The target is a helix-turn-helix protein from Dinghuibacter.

Target sequence: MDLSFDAALSPMTRSSLGKTISFRRKLLGLTREKLATLANINLRDVIRIEAGESPQIDDYILLIRGMDGDIFVRWNS

Starting binder sequence: SEEEEEEEAAAAADAALTEEDVEFFREQMEAFKRNPNLVEDILEMARRSSSPVQARLLTLLAGLNGRLFREYDEDPAGMEAGIEEIERRYAAR

The two are predicted to dock like this:
Amino acid sequence: MDLSFDAALSPMTRSSLGKTISFRRKLLGLTREKLATLANINLRDVIRIEAGESPQIDDYILLIRGMDGDIFVRWNS
Amino acid sequence: SEEEEEEEAAAAADAALTEEDVEFFREQMEAFKRNPNLVEDILEMARRSSSPVQARLLTLLAGLNGRLFREYDEDPAGMEAGIEEIERRYAAR
């Protein structure tokens, strides 16, 4: 286990998630506004999530499902 | 109309990959190439995390990266071509 990673993880994890979400969204050719519509969340929350700010975890789930509706099903099994 | 063209250009810019985005992606791909078990290692960190929020964030990160790594591993040339297509589409901006 990487102890330094666990100790500082939350801010770095949020930043990495935001960058990965932003990258995935752009691969799909989506604006943040279109993604907000697909995920049924506010545009402001998409912007915050991609910036790595402190969003609710459920908003991440909604965004990921809006882009790729089967990720959680496969990783939960 | 000029207004429609400006809105289309703004939308195209919002959807465009930047040089920083591509660098981030390539760094993640290099990490995966060096450690094909990276997704499993992230999931193990999630299981061992003392923070439930961190554990859930790590699980989400593993899922997103795992999908991205799998798509790359299955068709690296196709994914690189797709990235180049997106970059070309918006390079004149």

All structures and binding changes described here are computational predictions, not laboratory observations.

## Variant 1

The first mutations to the binder are F24Q+A62M+R70I. F24, on helix 1, rests against the target's K19 and T20. On helix 3, A62 grazes the target's W75 and R70 sits near its like-charged R74.

Predicted affinity falls, so the starting binder remains the working design. None of the new side chains keeps a steady contact, and the binder repositions. Losing the aromatic ring may outweigh any relief from charge repulsion.

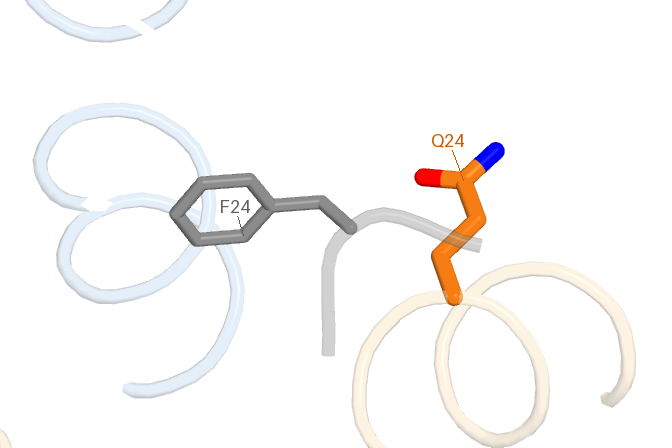
F24Q, with the old binder overlaid on the new pose and no target residue near enough to draw; close-ups show old side chains in gray, new ones in orange and target residues in blue. These views use one predicted model apiece and draw its polar contacts as dashes; a bond that most other predictions lack is treated as absent in the text.

## Variant 2

Next is V53E+I86V. V53, on helix 3, has no stable partner, while I86, on helix 4, brushes the target's L27.

Predicted binding is stronger, and this becomes the working design. E53 only skims the target's P55, V86 makes no lasting contact, and the binder's L57 moves from target T13 to R14. These small changes don't clearly explain the gain.

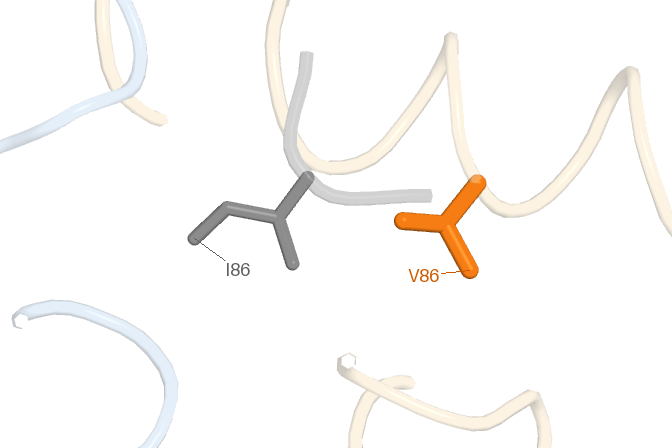
I86V, with the old binder overlaid on the new pose and no target residue within drawing range.

## Variant 3

R56A+L61R+L68Y changes helix 3. R56 lies against the target's I57, L61 against its S16 and L17, and L68 against its F23.

Predicted affinity drops. A56 still reaches target I57, but R61 finds no partner, Y68 only grazes target I64 and D68, and the binder moves. Putting a charge where leucine covered a largely nonpolar surface is a plausible cause.

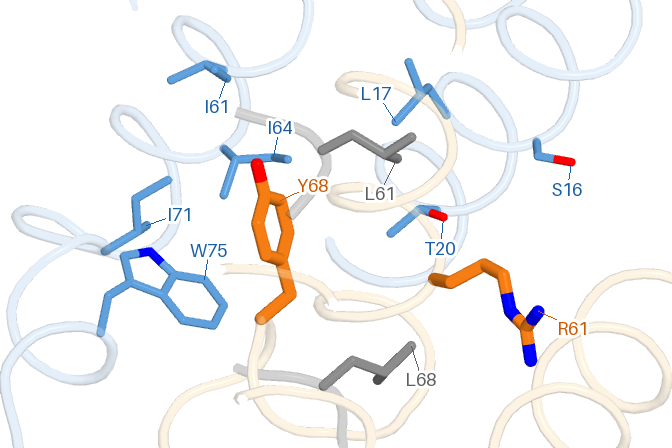
L68Y and L61R, with target S16, L17, T20, I61, I64, I71 and W75.

## Variant 4

In A16E+L57Y+G78N, the best-connected original residue is L57, which meets the target's R14, L17, I57 and Y60. A16 brushes target K26, and G78 has no steady contact.

The result is weaker predicted binding. Y57 keeps target L17 and I57 but trades R14 and Y60 for A8 and T13. The other two positions gain nothing. Tyrosine may be too bulky for the space leucine fills.

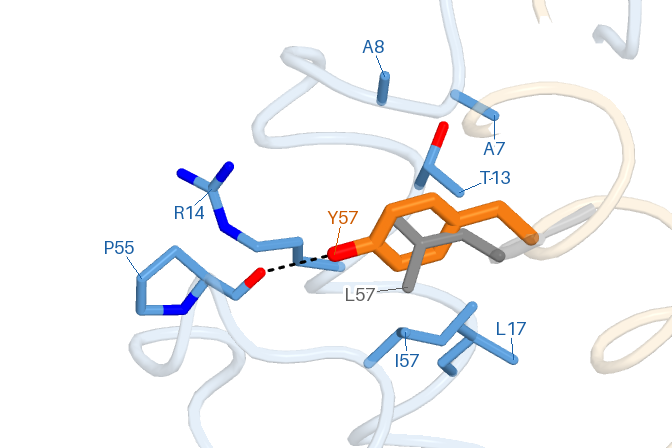
L57Y, with target A7, A8, T13, R14, L17, P55 and I57.

## Variant 5

A16G+E71D shortens two side chains. A16 lightly touches the target's K26, and E71, on helix 3, forms a salt bridge with its R24.

Predicted affinity falls. The bridge disappears, as do hydrogen bonds from the binder's S49 and S50 to target D6. Aspartate keeps the charge but probably lacks the reach, and glycine may also loosen helix 1.

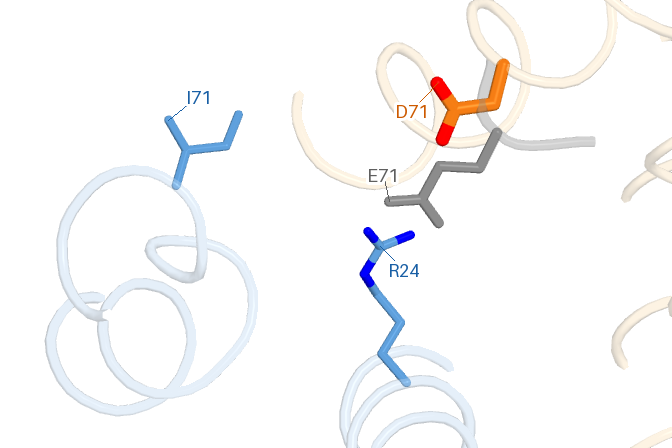
E71D, with target R24 and I71.

## Variant 6

This variant carries F25M+Q54L. F25, on helix 1, contacts the target's F23. Q54, on helix 3, sits against target L9 and S10 and hydrogen-bonds to T13.

Binding is predicted to weaken. M25 still meets target F23, while L54 settles among target L3, S4, F5, A8 and L9 in an altered pose. Leucine cannot hydrogen-bond to T13, and the extra nonpolar contact seems not to compensate.

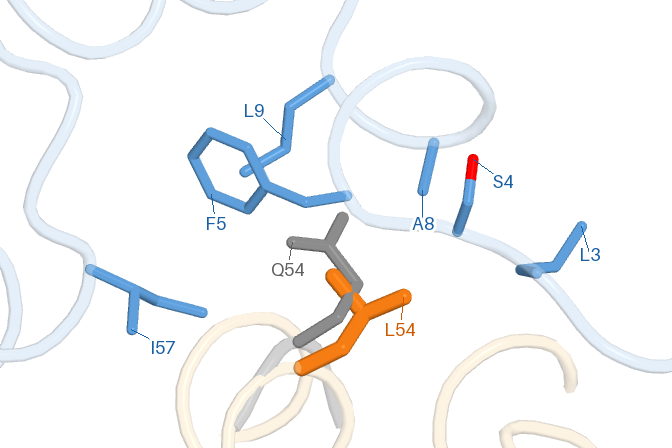
Q54L, with the old binder overlaid on the new pose, beside target L3, S4, F5, A8, L9 and I57.

## Variant 7

L60V+D75T pairs an interface position with a loop position. L60 nestles among the target's L17, I57, I61 and I64, whereas D75 has no stable partner.

Predicted affinity declines. V60 holds only target I64, T75 adds nothing, and the binder sits differently. Valine is probably too short to span this hydrophobic patch, and it suits a helix less well than leucine.

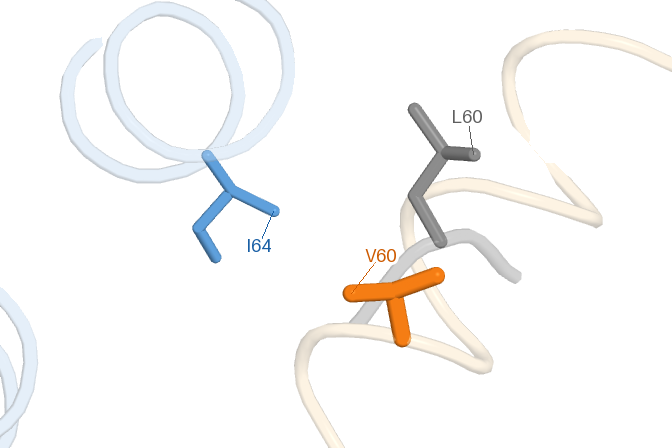
L60V, with the old binder overlaid on the new pose, beside target I64.

## Variant 8

Q54I+L57F+L68I returns to helix 3. Q54 hydrogen-bonds to the target's T13, L57 touches its R14, L17, I57 and Y60, and L68 meets its F23.

Predicted binding is weaker. In a changed pose, I54 reaches only target F5, F57 exchanges target R14 for L9, and I68 keeps target F23. The lost hydrogen bond and the larger ring are both reasonable suspects.

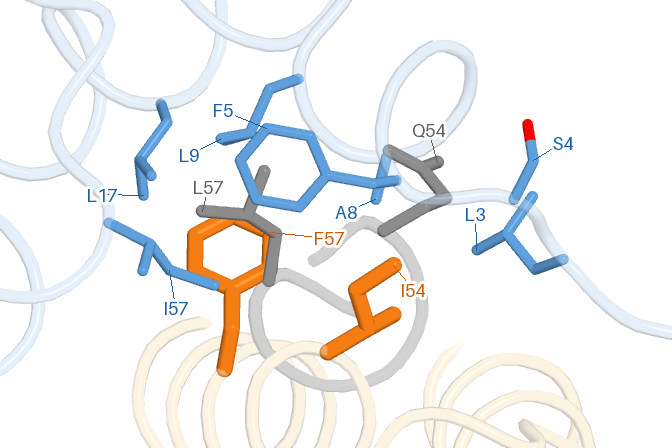
L57F and Q54I, with target L3, S4, F5, A8, L9, L17 and I57.

## Variant 9

L57Y+R67W puts two aromatics on helix 3. L57 occupies the site around the target's L17 and I57, and R67 forms a salt bridge with its D68.

Predicted affinity goes down. W67 spreads over target R24, M67, D68 and I71 and hydrogen-bonds to D68. However, Y57 loses target R14 and Y60, and the binder's loop releases target D6. The ring at 57 may again fit poorly, cancelling whatever tryptophan offers.

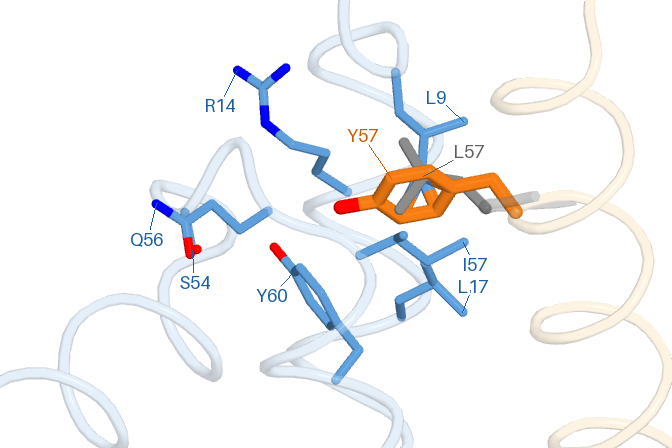
L57Y, with target L9, R14, L17, S54, Q56, I57 and Y60.

## Variant 10

A15D+R67D introduces two acids. A15, on helix 1, tucks against the target's G29, L30 and T31, while R67 pairs with its D68.

This weakens predicted binding. D15 gains a salt bridge to target R25 but leaves G29 and L30, and the binder's D14 loses its contacts with target T31 and the R32 backbone. D67 merely brushes target R24. The new bridge apparently cannot repay these losses.

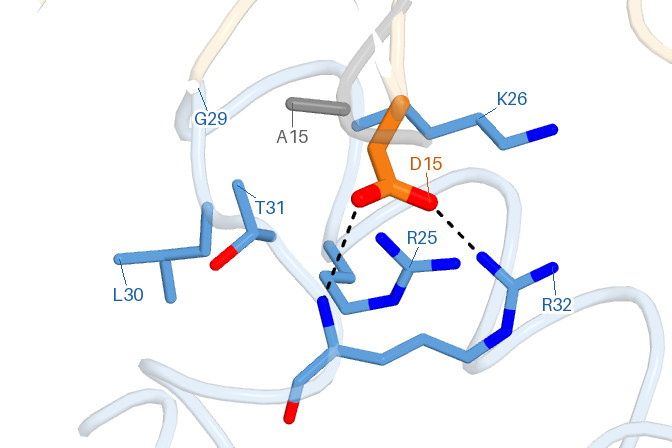
A15D, with target R25, K26, G29, L30, T31 and R32.

## Variant 11

The mutations here are E53R+Q54R+L60V. E53 skims the target's P55, Q54 engages its L9, S10 and T13, and L60 covers its L17, I57, I61 and I64.

Predicted affinity falls as the binder repositions. R53 touches target I57, and R54 abandons the glutamine's partners for the backbone of target D6. V60 again retains only target I64, which supports the idea that valine underfills this site.

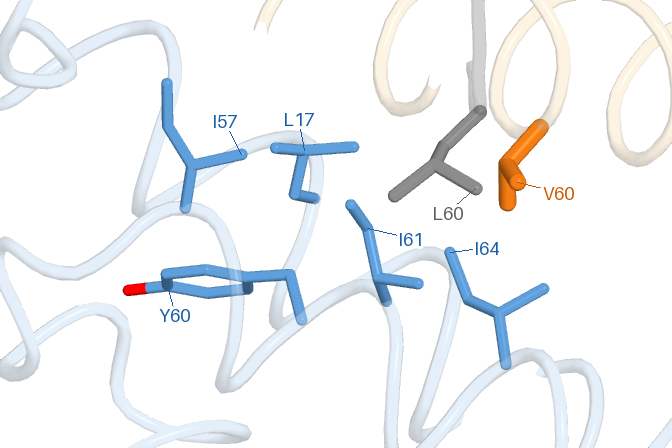
L60V, with target L17, I57, Y60, I61 and I64.

## Variant 12

R67Q+G82R removes one arginine and adds another. R67 has its salt bridge to the target's D68, and G82, on helix 4, has no steady contact.

Predicted affinity rises, making this the working design. Q67 lies along target R24, while R82 contacts target L27 and hydrogen-bonds to its backbone. The binder's R56 also gains a salt bridge to target D58. Neutral glutamine may suit a spot between opposite charges, but the gain could equally come from R82.

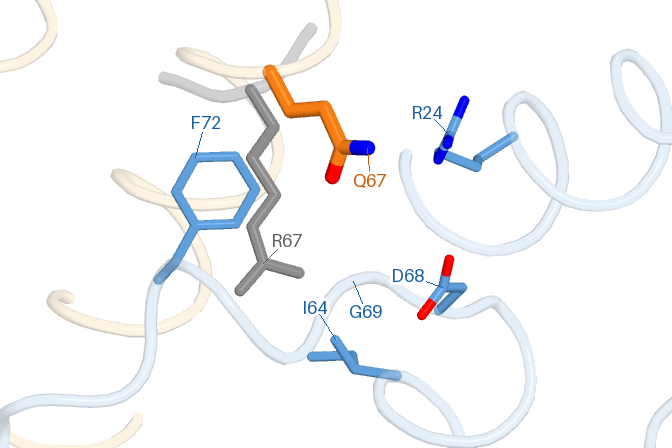
R67Q, with target R24, I64, D68, G69 and F72.

## Variant 13

L17K+Q54E+M79F touches three helices. L17 rests on the target's F23 and K26, and M79 on its L27. Q54 hydrogen-bonds to target T13 and the backbone of L9 and S10.

Predicted binding is stronger, and all three mutations join the working design. E54 hydrogen-bonds to target S10 and T13, F79 covers target F23 and L27, and K17 reaches the backbone of target E50. As the binder resettles, its T18 and D21 gain hydrogen bonds while its D14 loses some.

Glutamate preserves glutamine's shape and can accept bonds from hydroxyl groups, and F79 may replace the cover that the binder's L17 gave target F23. No mutation can be credited alone.

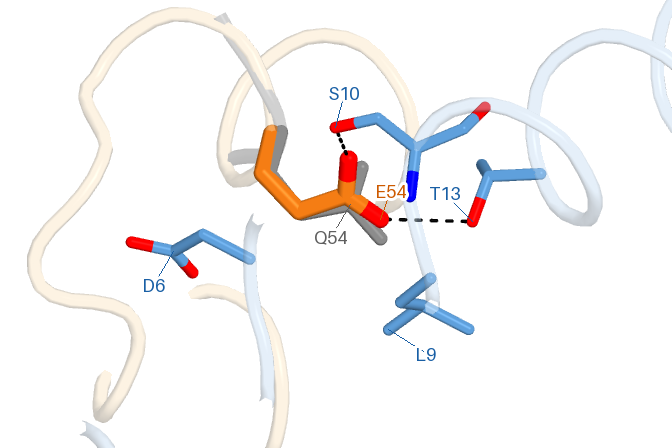
Q54E, with target D6, L9, S10 and T13.

## Variant 14

A10D+F24N alters helix 1. A10 has no stable partner, and F24 now lies against the target's S16 and K19.

Predicted affinity falls sharply. N24 only brushes target K19, and D10 sits near the like-charged target E33. The binder moves, and its K17, V22 and Q67 lose contacts. Both repulsion and the missing ring could contribute.

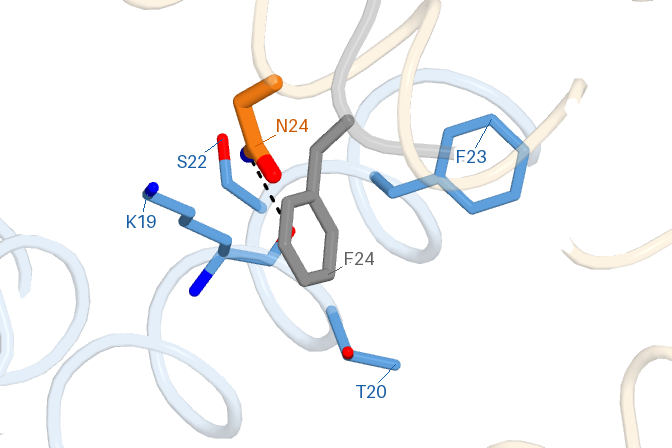
F24N, with the old binder overlaid on the new pose, beside target K19, T20, S22 and F23.

## Variant 15

F24N+S49L replaces the same ring beside the target's S16 and K19, along with a loop serine that now has no steady contact.

Predicted binding is much weaker. The modelled arrangement is too uncertain to assign contacts, so it offers no structural explanation, although F24N is shared with the previous variant.

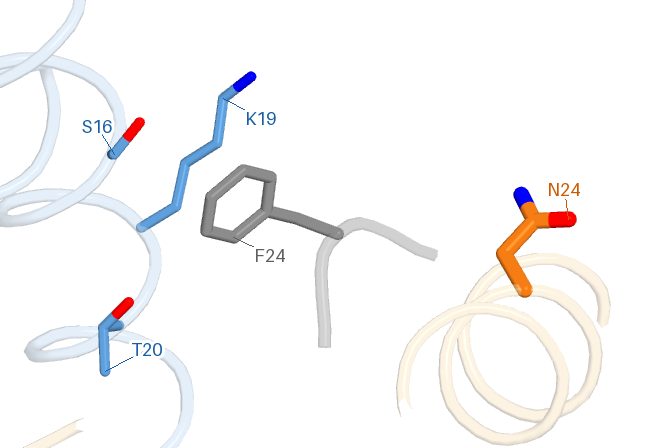
F24N, with the variant overlaid on the earlier design's pose, beside target S16, K19 and T20.

## Variant 16

E20D+F24N combines the change beside the target's S16 and K19 with a shorter acid at E20, which has no lasting partner.

Again predicted affinity drops steeply. Neither new residue holds a contact, and in the altered pose the binder's D21 and V22 leave target F23. Since E20D is conservative and every F24N variant fares badly, the ring probably helps seat helix 1.

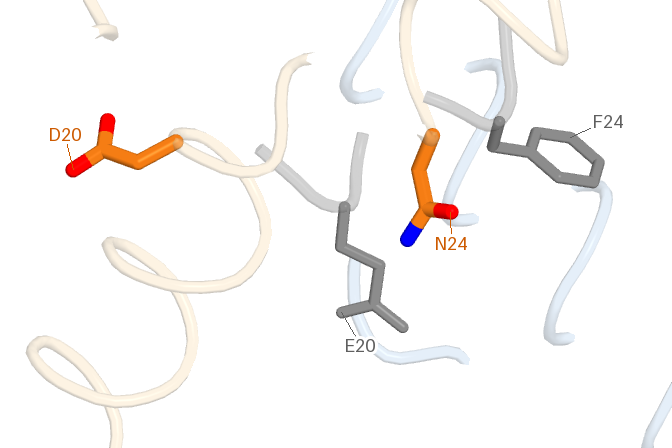
F24N and E20D, with the old binder overlaid on the new pose and no target residue near enough to draw.

## What this target wants

The best design is variant 13, carrying L17K+V53E+Q54E+R67Q+M79F+G82R+I86V. Its predicted binding is far stronger than the starting binder's, and its interface is modelled with confidence.

Final sequence: SEEEEEEEAAAAADAAKTEEDVEFFREQMEAFKRNPNLVEDILEMARRSSSPEEARLLTLLAGLNGQLFREYDEDPAGFEARIEEVERRYAAR

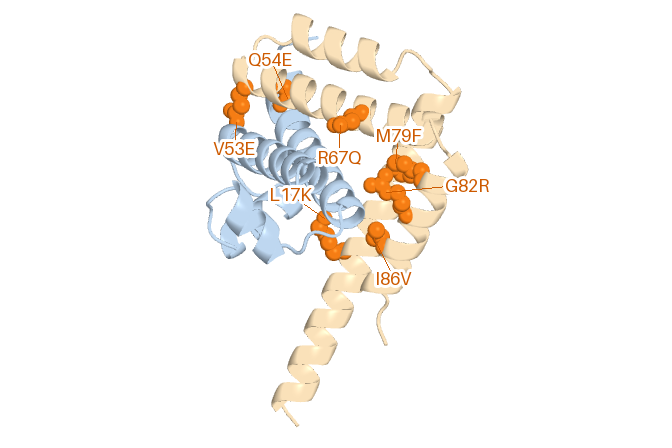
The final complex, with the target in pale blue, the binder in pale orange and side chains that differ from the start as orange spheres.

The predictions favor a hydrophobic core with side chains of the proper size. Leucines at binder positions 57, 60, 61 and 64 cover the target surface around L17, I57, I61 and I64. The binder's F25, L68 and F79 gather around target F23, and its F24 lies across target S16 and K19.

Around that core, they favor polar groups with enough reach: glutamate at binder position 54 for target S10 and T13, and at 71 for target R24, with neutral Q67 alongside. The binder's D14, D21 and R56 pair with target R32, K26 and D58, respectively.

The changes to avoid are polar replacements for the binder's F24, aromatics at 57, valine at 60, arginine at 61, aspartate at 15 or 71, and leucine, isoleucine or arginine at 54. All were tried alongside other mutations, so the warnings are firmest where weaker predicted binding recurs, above all at position 24.